Side-chain replacements in a minibinder against a C_GCAxxG_C_C family protein

The target was a C_GCAxxG_C_C family protein from Eubacteriales.

Target sequence: MSAIKAKNNYIGVNGSRMNCAQAVLSAFKEKYNIQDDLVERFRNYGGGRAPDGLCGAYYAVKYILSNYDKERVAELEKYFLENAGALQCSNIRGLKKLSCVGCVEKSSEFLEKHG

Starting binder sequence: GSSPEDEEEMKELLEKLKAKFPEAYEDAMKAKSPDELYKILQKWYHKSQKTERKEEFDKIYTEMIDAMAAMMGDG

Structure prediction before any mutation:
Amino acid sequence: MSAIKAKNNYIGVNGSRMNCAQAVLSAFKEKYNIQDDLVERFRNYGGGRAPDGLCGAYYAVKYILSNYDKERVAELEKYFLENAGALQCSNIRGLKKLSCVGCVEKSSEFLEKHG
Amino acid sequence: GSSPEDEEEMKELLEKLKAKFPEAYEDAMKAKSPDELYKILQKWYHKSQKTERKEEFDKIYTEMIDAMAAMMGDG
Repeated sequence: MSAIKAKNNYIGVNGSRMNCAQAVLSAFKEKYNIQDDLVERFRNYGGGRAPDGLCGAYYAVKYILSNYDKERVAELEKYFLENAGALQCSNIRGLKKLSCVGCVEKSSEFLEKHG
Repeated sequence: GSSPEDEEEMKELLEKLKAKFPEAYEDAMKAKSPDELYKILQKWYHKSQKTERKEEFDKIYTEMIDAMAAMMGDG
């Protein structure tokens, strides 16, 4: 449910399009009591602008899990690497193993299932 | 700027759209900005959801959204 919402936020089918970081964070807004101003601040984390050049979708899930289940971050990392081949936006794009939409889907599916 | 690789990918996606969904392509060519192109594609996305070709359009739409995001540094 929330993973489908994250994809729809990113591709913009029900409103204004969000970047990958915002799309994920906003989809889980109610479950984790995330405020709209934090979603707005995550505009800064799209396009490889997240800390360490990370994929913004991956970073959004890491951010949430770091506050609720820190040990899950290692599992997220492994799962995401298996699907995308890398953690950083530029490397993911260069590998072409997983699309940016796919990164939104896979990171959100992990959080929905294990969060 | 966008990279030459990103521009070539969008050009290839537009050719695919023209071949498979010519009416949507003609509409998309009227766009004067990335934001206008997005809104045109979103309109056709919603139209396609009630057709037997929705999955085919969804794939092209999703690829174009990814390409536009890459060109804008917004992945």

All structures here were predicted, and every statement about binding was computed from their interfaces rather than measured.

Trial 1. The binder's Tyr45, in helix 3, was changed to Glu, and the modelled interaction got weaker. The tyrosine had rested against Val13, in a loop of the target. The variant could not be placed on the target with confidence, so its contacts were unknown. A charged carboxylate was probably a poor substitute for an aromatic ring beside the nonpolar valine. The starting sequence remained the working design.

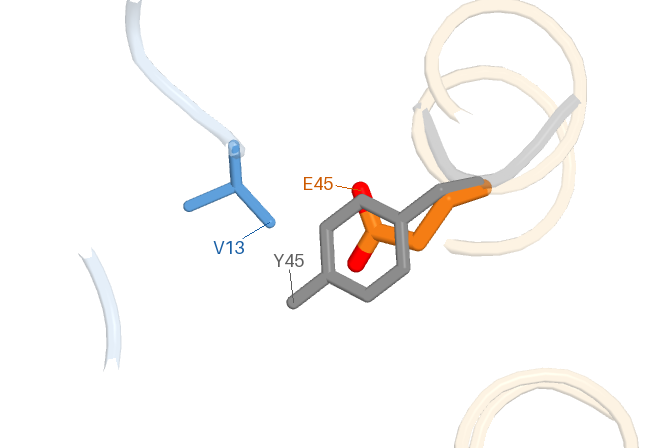
Tyr45 to Glu beside target Val13, with the variant laid onto the earlier design's pose and, as in all close-ups, the old side chain gray, the new one orange and target residues blue. Dashes in these pictures mark polar contacts in a single prediction; the discussion ignores those that don't recur across predictions.

Trial 2. His46 to Val, at the next position of helix 3, was expected to hurt. The histidine had both leaned on target Val13 and hydrogen-bonded to its backbone. No reliable pose emerged for the variant, but a valine side chain is shorter and cannot form a hydrogen bond, so lost reach or lost polarity may have been responsible. The replacement was dropped.

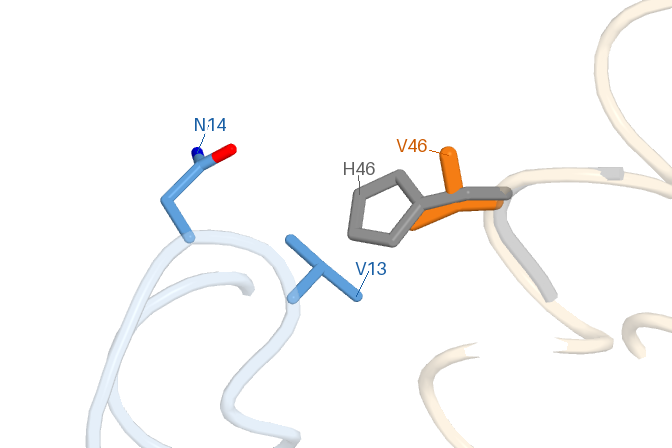
His46 to Val, with the variant laid onto the earlier design's pose, near target Val13 and Asn14.

Trial 3. His46 to Tyr left the modelled interaction about as strong as before. Like histidine, tyrosine lay against target Val13 and formed a hydrogen bond with its backbone. Taken with the valine result, this suggested that the position called for a ring bearing a polar group, and that either ring would serve. The working design kept His46.

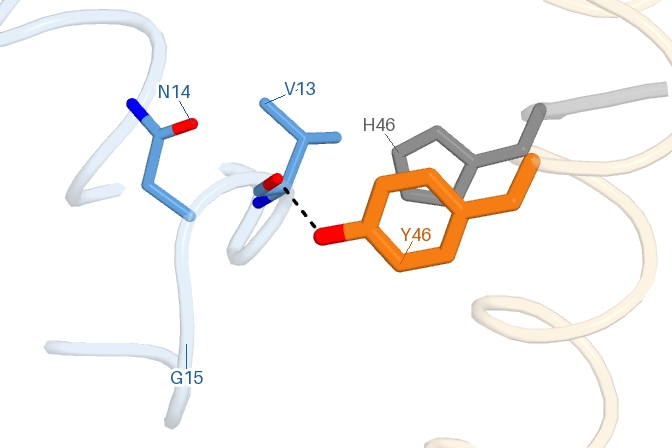
His46 to Tyr, with target Val13, Asn14 and Gly15.

Trial 4. With Ile65 to Leu, in helix 4, the design was expected to be a weaker binder. The isoleucine had only grazed target Tyr10, Ile11 and Arg17, and the leucine variant had no dependable placement. Such light contacts did not explain the loss. The two side chains are alike in size and hydrophobicity but branch at different carbons, so shape may have mattered, either at the interface or within the binder. Ile65 stayed.

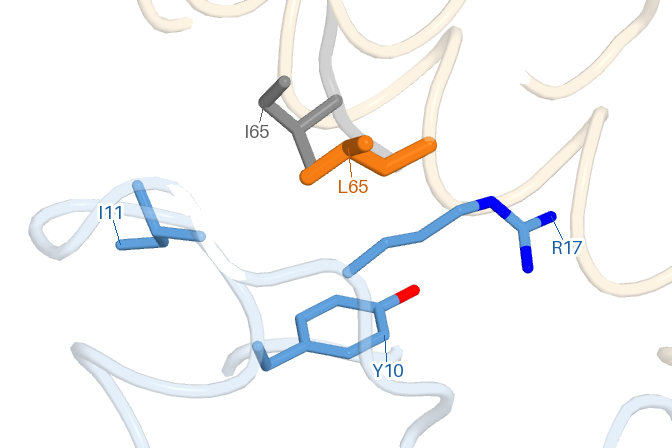
Ile65 to Leu, near target Tyr10, Ile11 and Arg17.

Trial 5. Ala70 to Ser, further along helix 4, was expected neither to help nor to hurt. The alanine had been in slight contact with target Arg93, and the serine formed a hydrogen bond to it. A hydroxyl must give up bonds to water to make such a contact, which may be why the new bond brought no net gain. The serine was not carried forward.

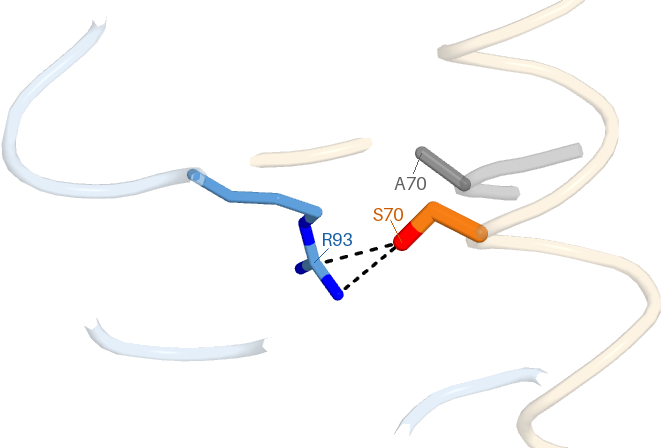
Ala70 to Ser, opposite target Arg93.

Trial 6. Ala69 to Asp, also in helix 4, made the modelled interaction weaker. The alanine had brushed target Tyr10 and Arg17, whereas the position of the variant on the target was uncertain. Although a nearby arginine offered a possible partner for the acid, a larger, charged group may have fitted badly where a methyl group had been. The working design was unchanged.

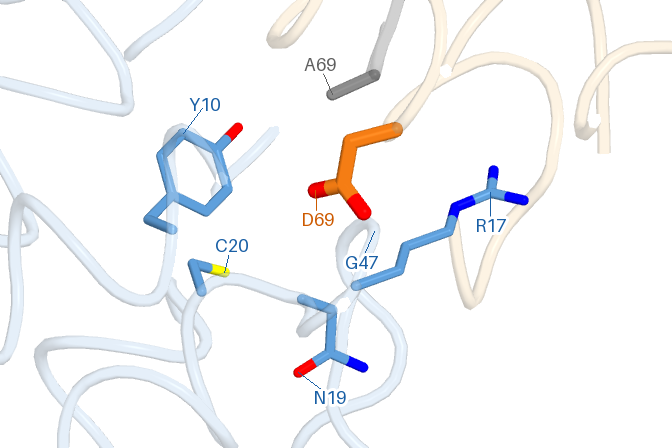
Ala69 to Asp, with target Tyr10, Arg17, Asn19, Cys20 and Gly47.

Trial 7. Gln42 to Arg, in helix 3, gave a design expected to be a stronger binder. The glutamine had hydrogen-bonded to the backbone of target Gly12 and Gly15. Arginine kept the bond to Gly15, gave up the one to Gly12 and settled against Val13. In the binder's helix 4, Tyr61 also came to lie against target Val13, and Ile65 against target Arg17. Arginine carries hydrogen-bond donors at the end of a long aliphatic stem, which plausibly suited a loop offering both exposed backbone and a nonpolar side chain. This variant became the working design.

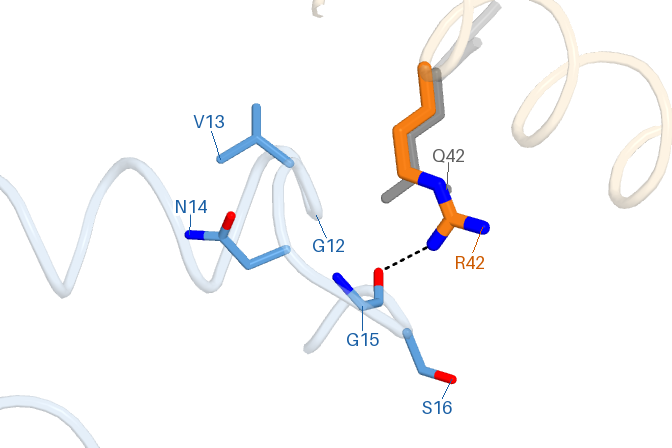
Gln42 to Arg, alongside the target loop from Gly12 to Ser16.

Trial 8. Asp74 to Thr, in the binder's C-terminal loop, was expected to hurt. In the working design the aspartate formed a salt bridge with target Arg49. Threonine made only glancing contact with target Arg17, Asn19, Cys20 and Gly47, and the backbone of binder Gly73 lost its hydrogen bond to Arg49 as well. The negative charge seemed to have held this tail against a basic part of the target, helping to position the neighbouring backbone. Asp74 was retained.

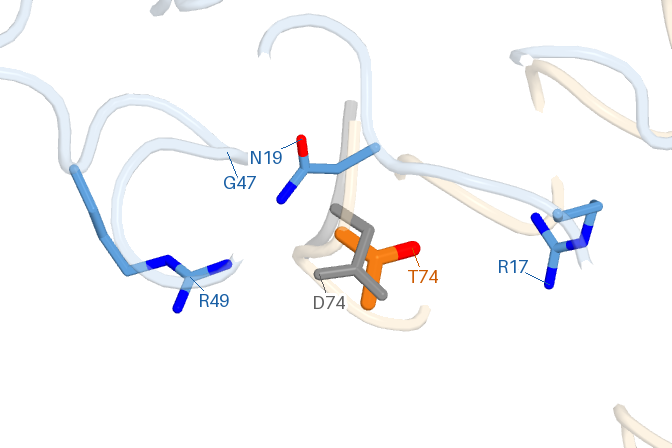
Asp74 to Thr, among target Arg17, Asn19, Gly47 and Arg49.

Trial 9. Ala69 to Asp was tried with Arg42 now present, and the modelled interaction got much weaker. The alanine had again been just within reach of target Tyr10 and Arg17, and again the variant yielded no trustworthy pose, so no particular contact could be blamed. The added packing that came with Arg42 had apparently not made an aspartate any easier to accommodate. The replacement was discarded.

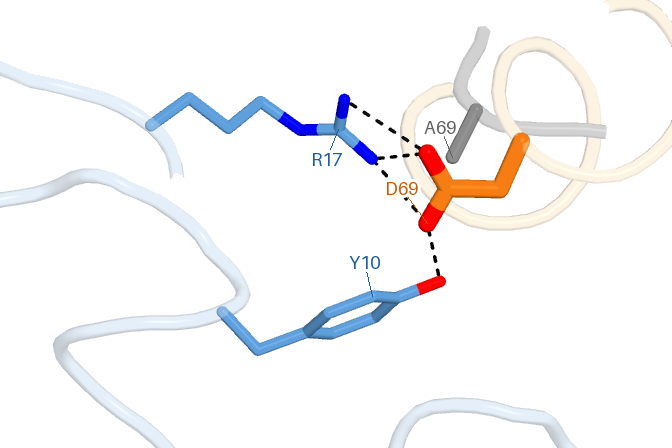
Ala69 to Asp, beside target Tyr10 and Arg17.

Trial 10. Ala70 to Ser, repeated in the design carrying Arg42, made no appreciable difference to the modelled interaction. Here the alanine had no consistent contact with the target, and the serine merely skimmed target Arg93. The outcome matched that of trial 5, this time without the hydrogen bond, which suggested that position 70 lay at the margin of the interface. The working design kept its alanine.

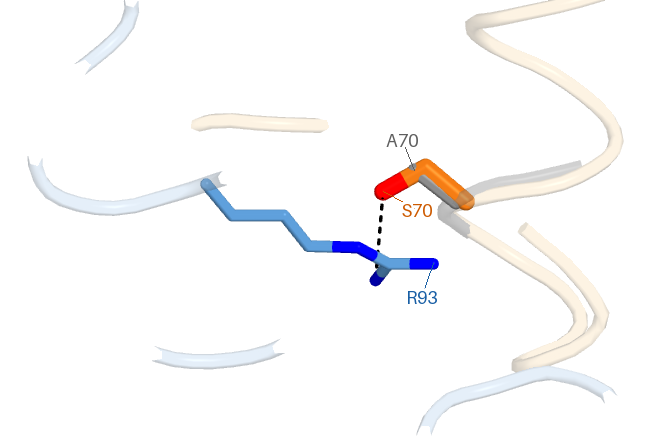
Ala70 to Ser, shown with target Arg93.

Trial 11. After Gly75 to Asn, at the binder's C terminus, the design was expected to be a much stronger binder. The glycine had made faint contacts with target Tyr10, Cys20, Gly47, Arg93 and Cys100. Asparagine nestled against Cys100, and its backbone hydrogen-bonded to the backbone of Gly47. Next to it, binder Asp74 gained a salt bridge with target Arg17 and a hydrogen bond to that residue from its own backbone, although binder Asp66 lost its packing against Cys100. Glycine is very flexible and has no side chain to pack, so the replacement probably helped a loose tail settle into a defined position. Asn75 joined Arg42 in the working design.

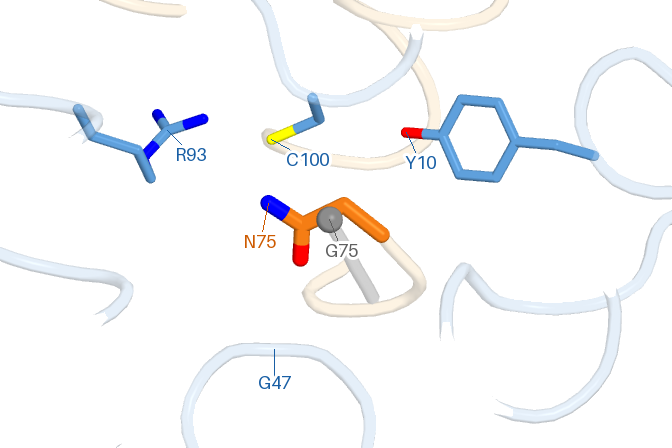
Gly75 to Asn, with target Tyr10, Gly47, Arg93 and Cys100.

Trial 12. Ala69 to Leu was expected to hurt considerably. Leucine pressed against target Tyr10 and Arg17, which the alanine had hardly reached, but Arg17 lost both its packing with binder Ile65 and its hydrogen bond with the backbone of binder Asp74. The bulkier side chain probably crowded an arginine on which other parts of the binder relied, so that closer contact at one position came at the expense of others. Ala69 remained in place.

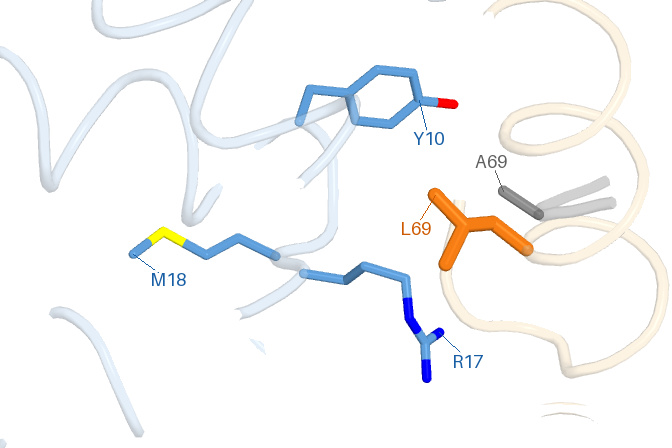
Ala69 to Leu, near target Tyr10, Arg17 and Met18.

Trial 13. With Asp66 to Met, in helix 4, the modelled interaction got weaker. The aspartate had lain against target Tyr10 and hydrogen-bonded both to it and to the backbone of Cys100. Methionine stretched across target Tyr10, Ser99, Cys100 and Val101 without making those bonds. Elsewhere, Asp6 in the binder's helix 1 lost a salt bridge with target Arg93, and binder Asn75 traded its packing against Cys100 for a hydrogen bond between its backbone and that of target Cys20. Broader nonpolar contact apparently failed to make up for the lost polar bonds and the accompanying shifts. The aspartate was kept.

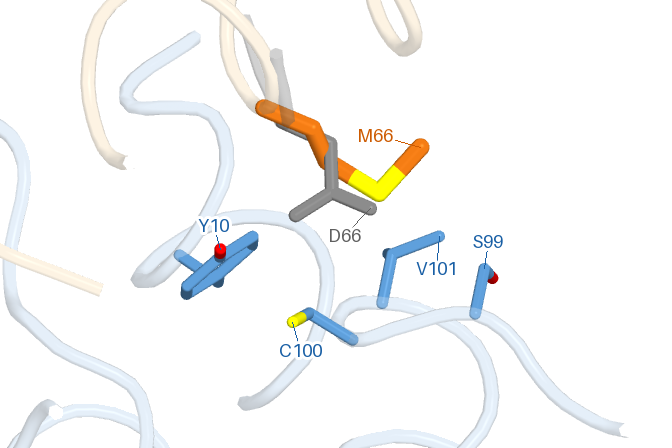
Asp66 to Met, facing target Tyr10, Ser99, Cys100 and Val101.

Trial 14. Ala69 to Asp, made in the design with both Arg42 and Asn75, gave what was expected to be a much weaker binder. This time the aspartate's contacts could be read: where alanine had only approached target Tyr10 and Arg17, it hydrogen-bonded to the former and formed a salt bridge with the latter. Meanwhile binder Asp66 shifted its packing from target Tyr10 to Cys100, binder Tyr61 no longer rested on target Val13, and binder Asp6 lost its bridge to target Arg93. Since aspartate and leucine had both added local contacts while disturbing others, size was a likelier common cause than charge. The working design again kept Ala69.

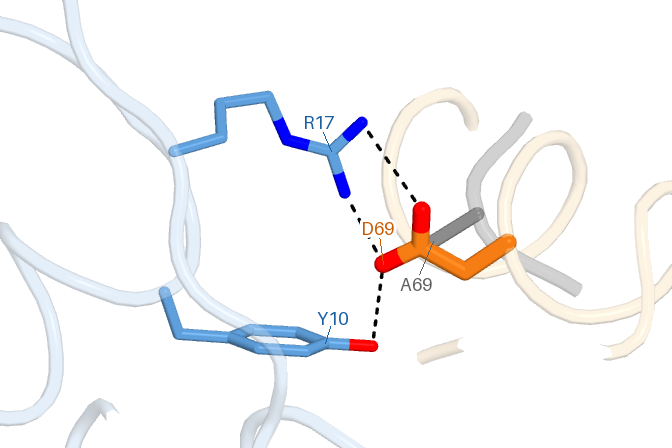
Ala69 to Asp, shown with target Tyr10 and Arg17.

Trial 15. Tyr61 to Asn, in helix 4, was expected to hurt. The tyrosine had covered target Ile11 and Val13 while hydrogen-bonding to the backbone of Ile11, but asparagine scarcely reached Ile11. Binder Tyr38 also lost its hydrogen bond and packing with target Gly12, and binder Asp74 its salt bridge with target Arg17. A new hydrogen bond from binder Arg42 to the Gly12 backbone and a new salt bridge from binder Asp58 to target Lys7 did not compensate. The short amide presumably lacked the reach and nonpolar surface of the ring, and it was not adopted.

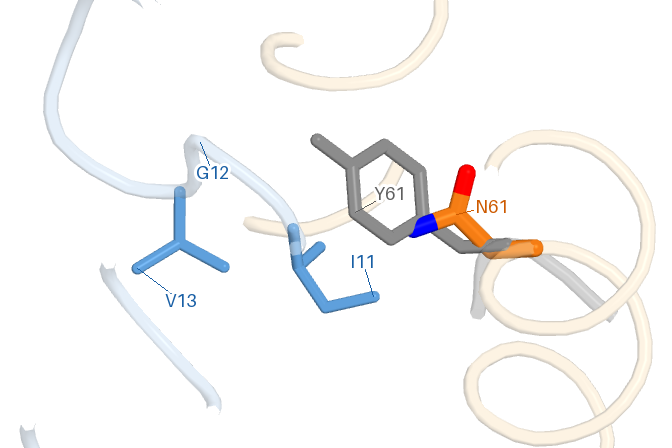
Tyr61 to Asn, with target Ile11, Gly12 and Val13.

Trial 16. Arg42 to His left the modelled interaction essentially unchanged in strength. Histidine preserved the arginine's packing against target Val13 and its bond to the Gly15 backbone, and it added packing against Gly15 and hydrogen bonds to the backbone of Gly12 and Val13. Binder Tyr38 gained packing with target Gly15 and Ser16, along with a bond to the Ser16 backbone. However, binder Tyr61 lost its packing against Val13, and the backbone of binder Asp74 lost its bond to target Arg17. The gains and losses appeared to cancel, and Arg42 stayed.

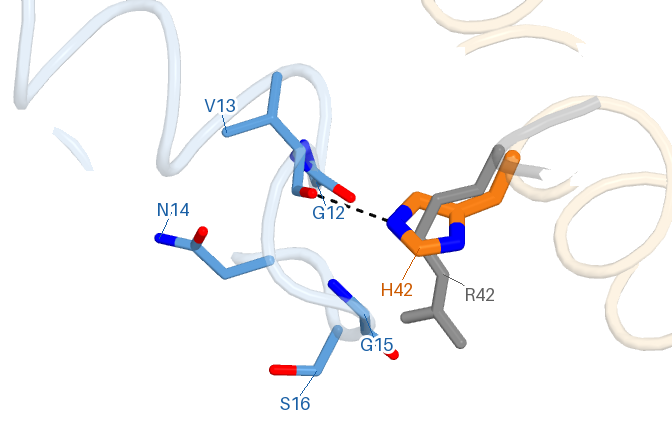
Arg42 to His, alongside the target loop from Gly12 to Ser16.

The best design overall was that of trial 11, which carried Gln42 to Arg and Gly75 to Asn. It was expected to be a much stronger binder than the starting design, and its interface was predicted with confidence.

Final binder sequence: GSSPEDEEEMKELLEKLKAKFPEAYEDAMKAKSPDELYKILRKWYHKSQKTERKEEFDKIYTEMIDAMAAMMGDN

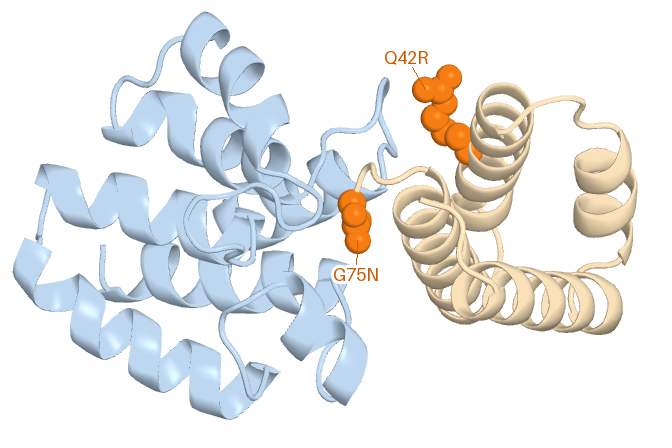
The whole final complex, with the target pale blue, the binder pale orange and the side chains changed by Gln42 to Arg and Gly75 to Asn as orange spheres.

Along the target's stretch from Ile11 to Gly15, the predictions favored large side chains that combined packing with hydrogen bonds to the backbone. These were Arg or His at binder position 42, His or Tyr at 46 and Tyr at 61, supported by the ring of Tyr45 against target Val13. Binder Tyr38 also bonded to this stretch, and binder Thr62 lay against target Val101, though neither was varied.

Around target Tyr10, Arg17, Arg49 and Cys100, the predictions favored Ile at binder position 65, a hydrogen-bonding Asp at 66, a small Ala at 69, an acidic Asp at 74 and Asn rather than Gly at 75. The untested Asp6 and Gly73 added polar contacts with target Arg93 and Arg49, respectively, while position 70 accepted Ala or Ser. The predictions disfavored exchanging the rings at 45, 46 and 61 for smaller side chains, removing the acids at 66 and 74, altering the branching at 65, and enlarging residue 69, even when the larger side chain made new contacts of its own.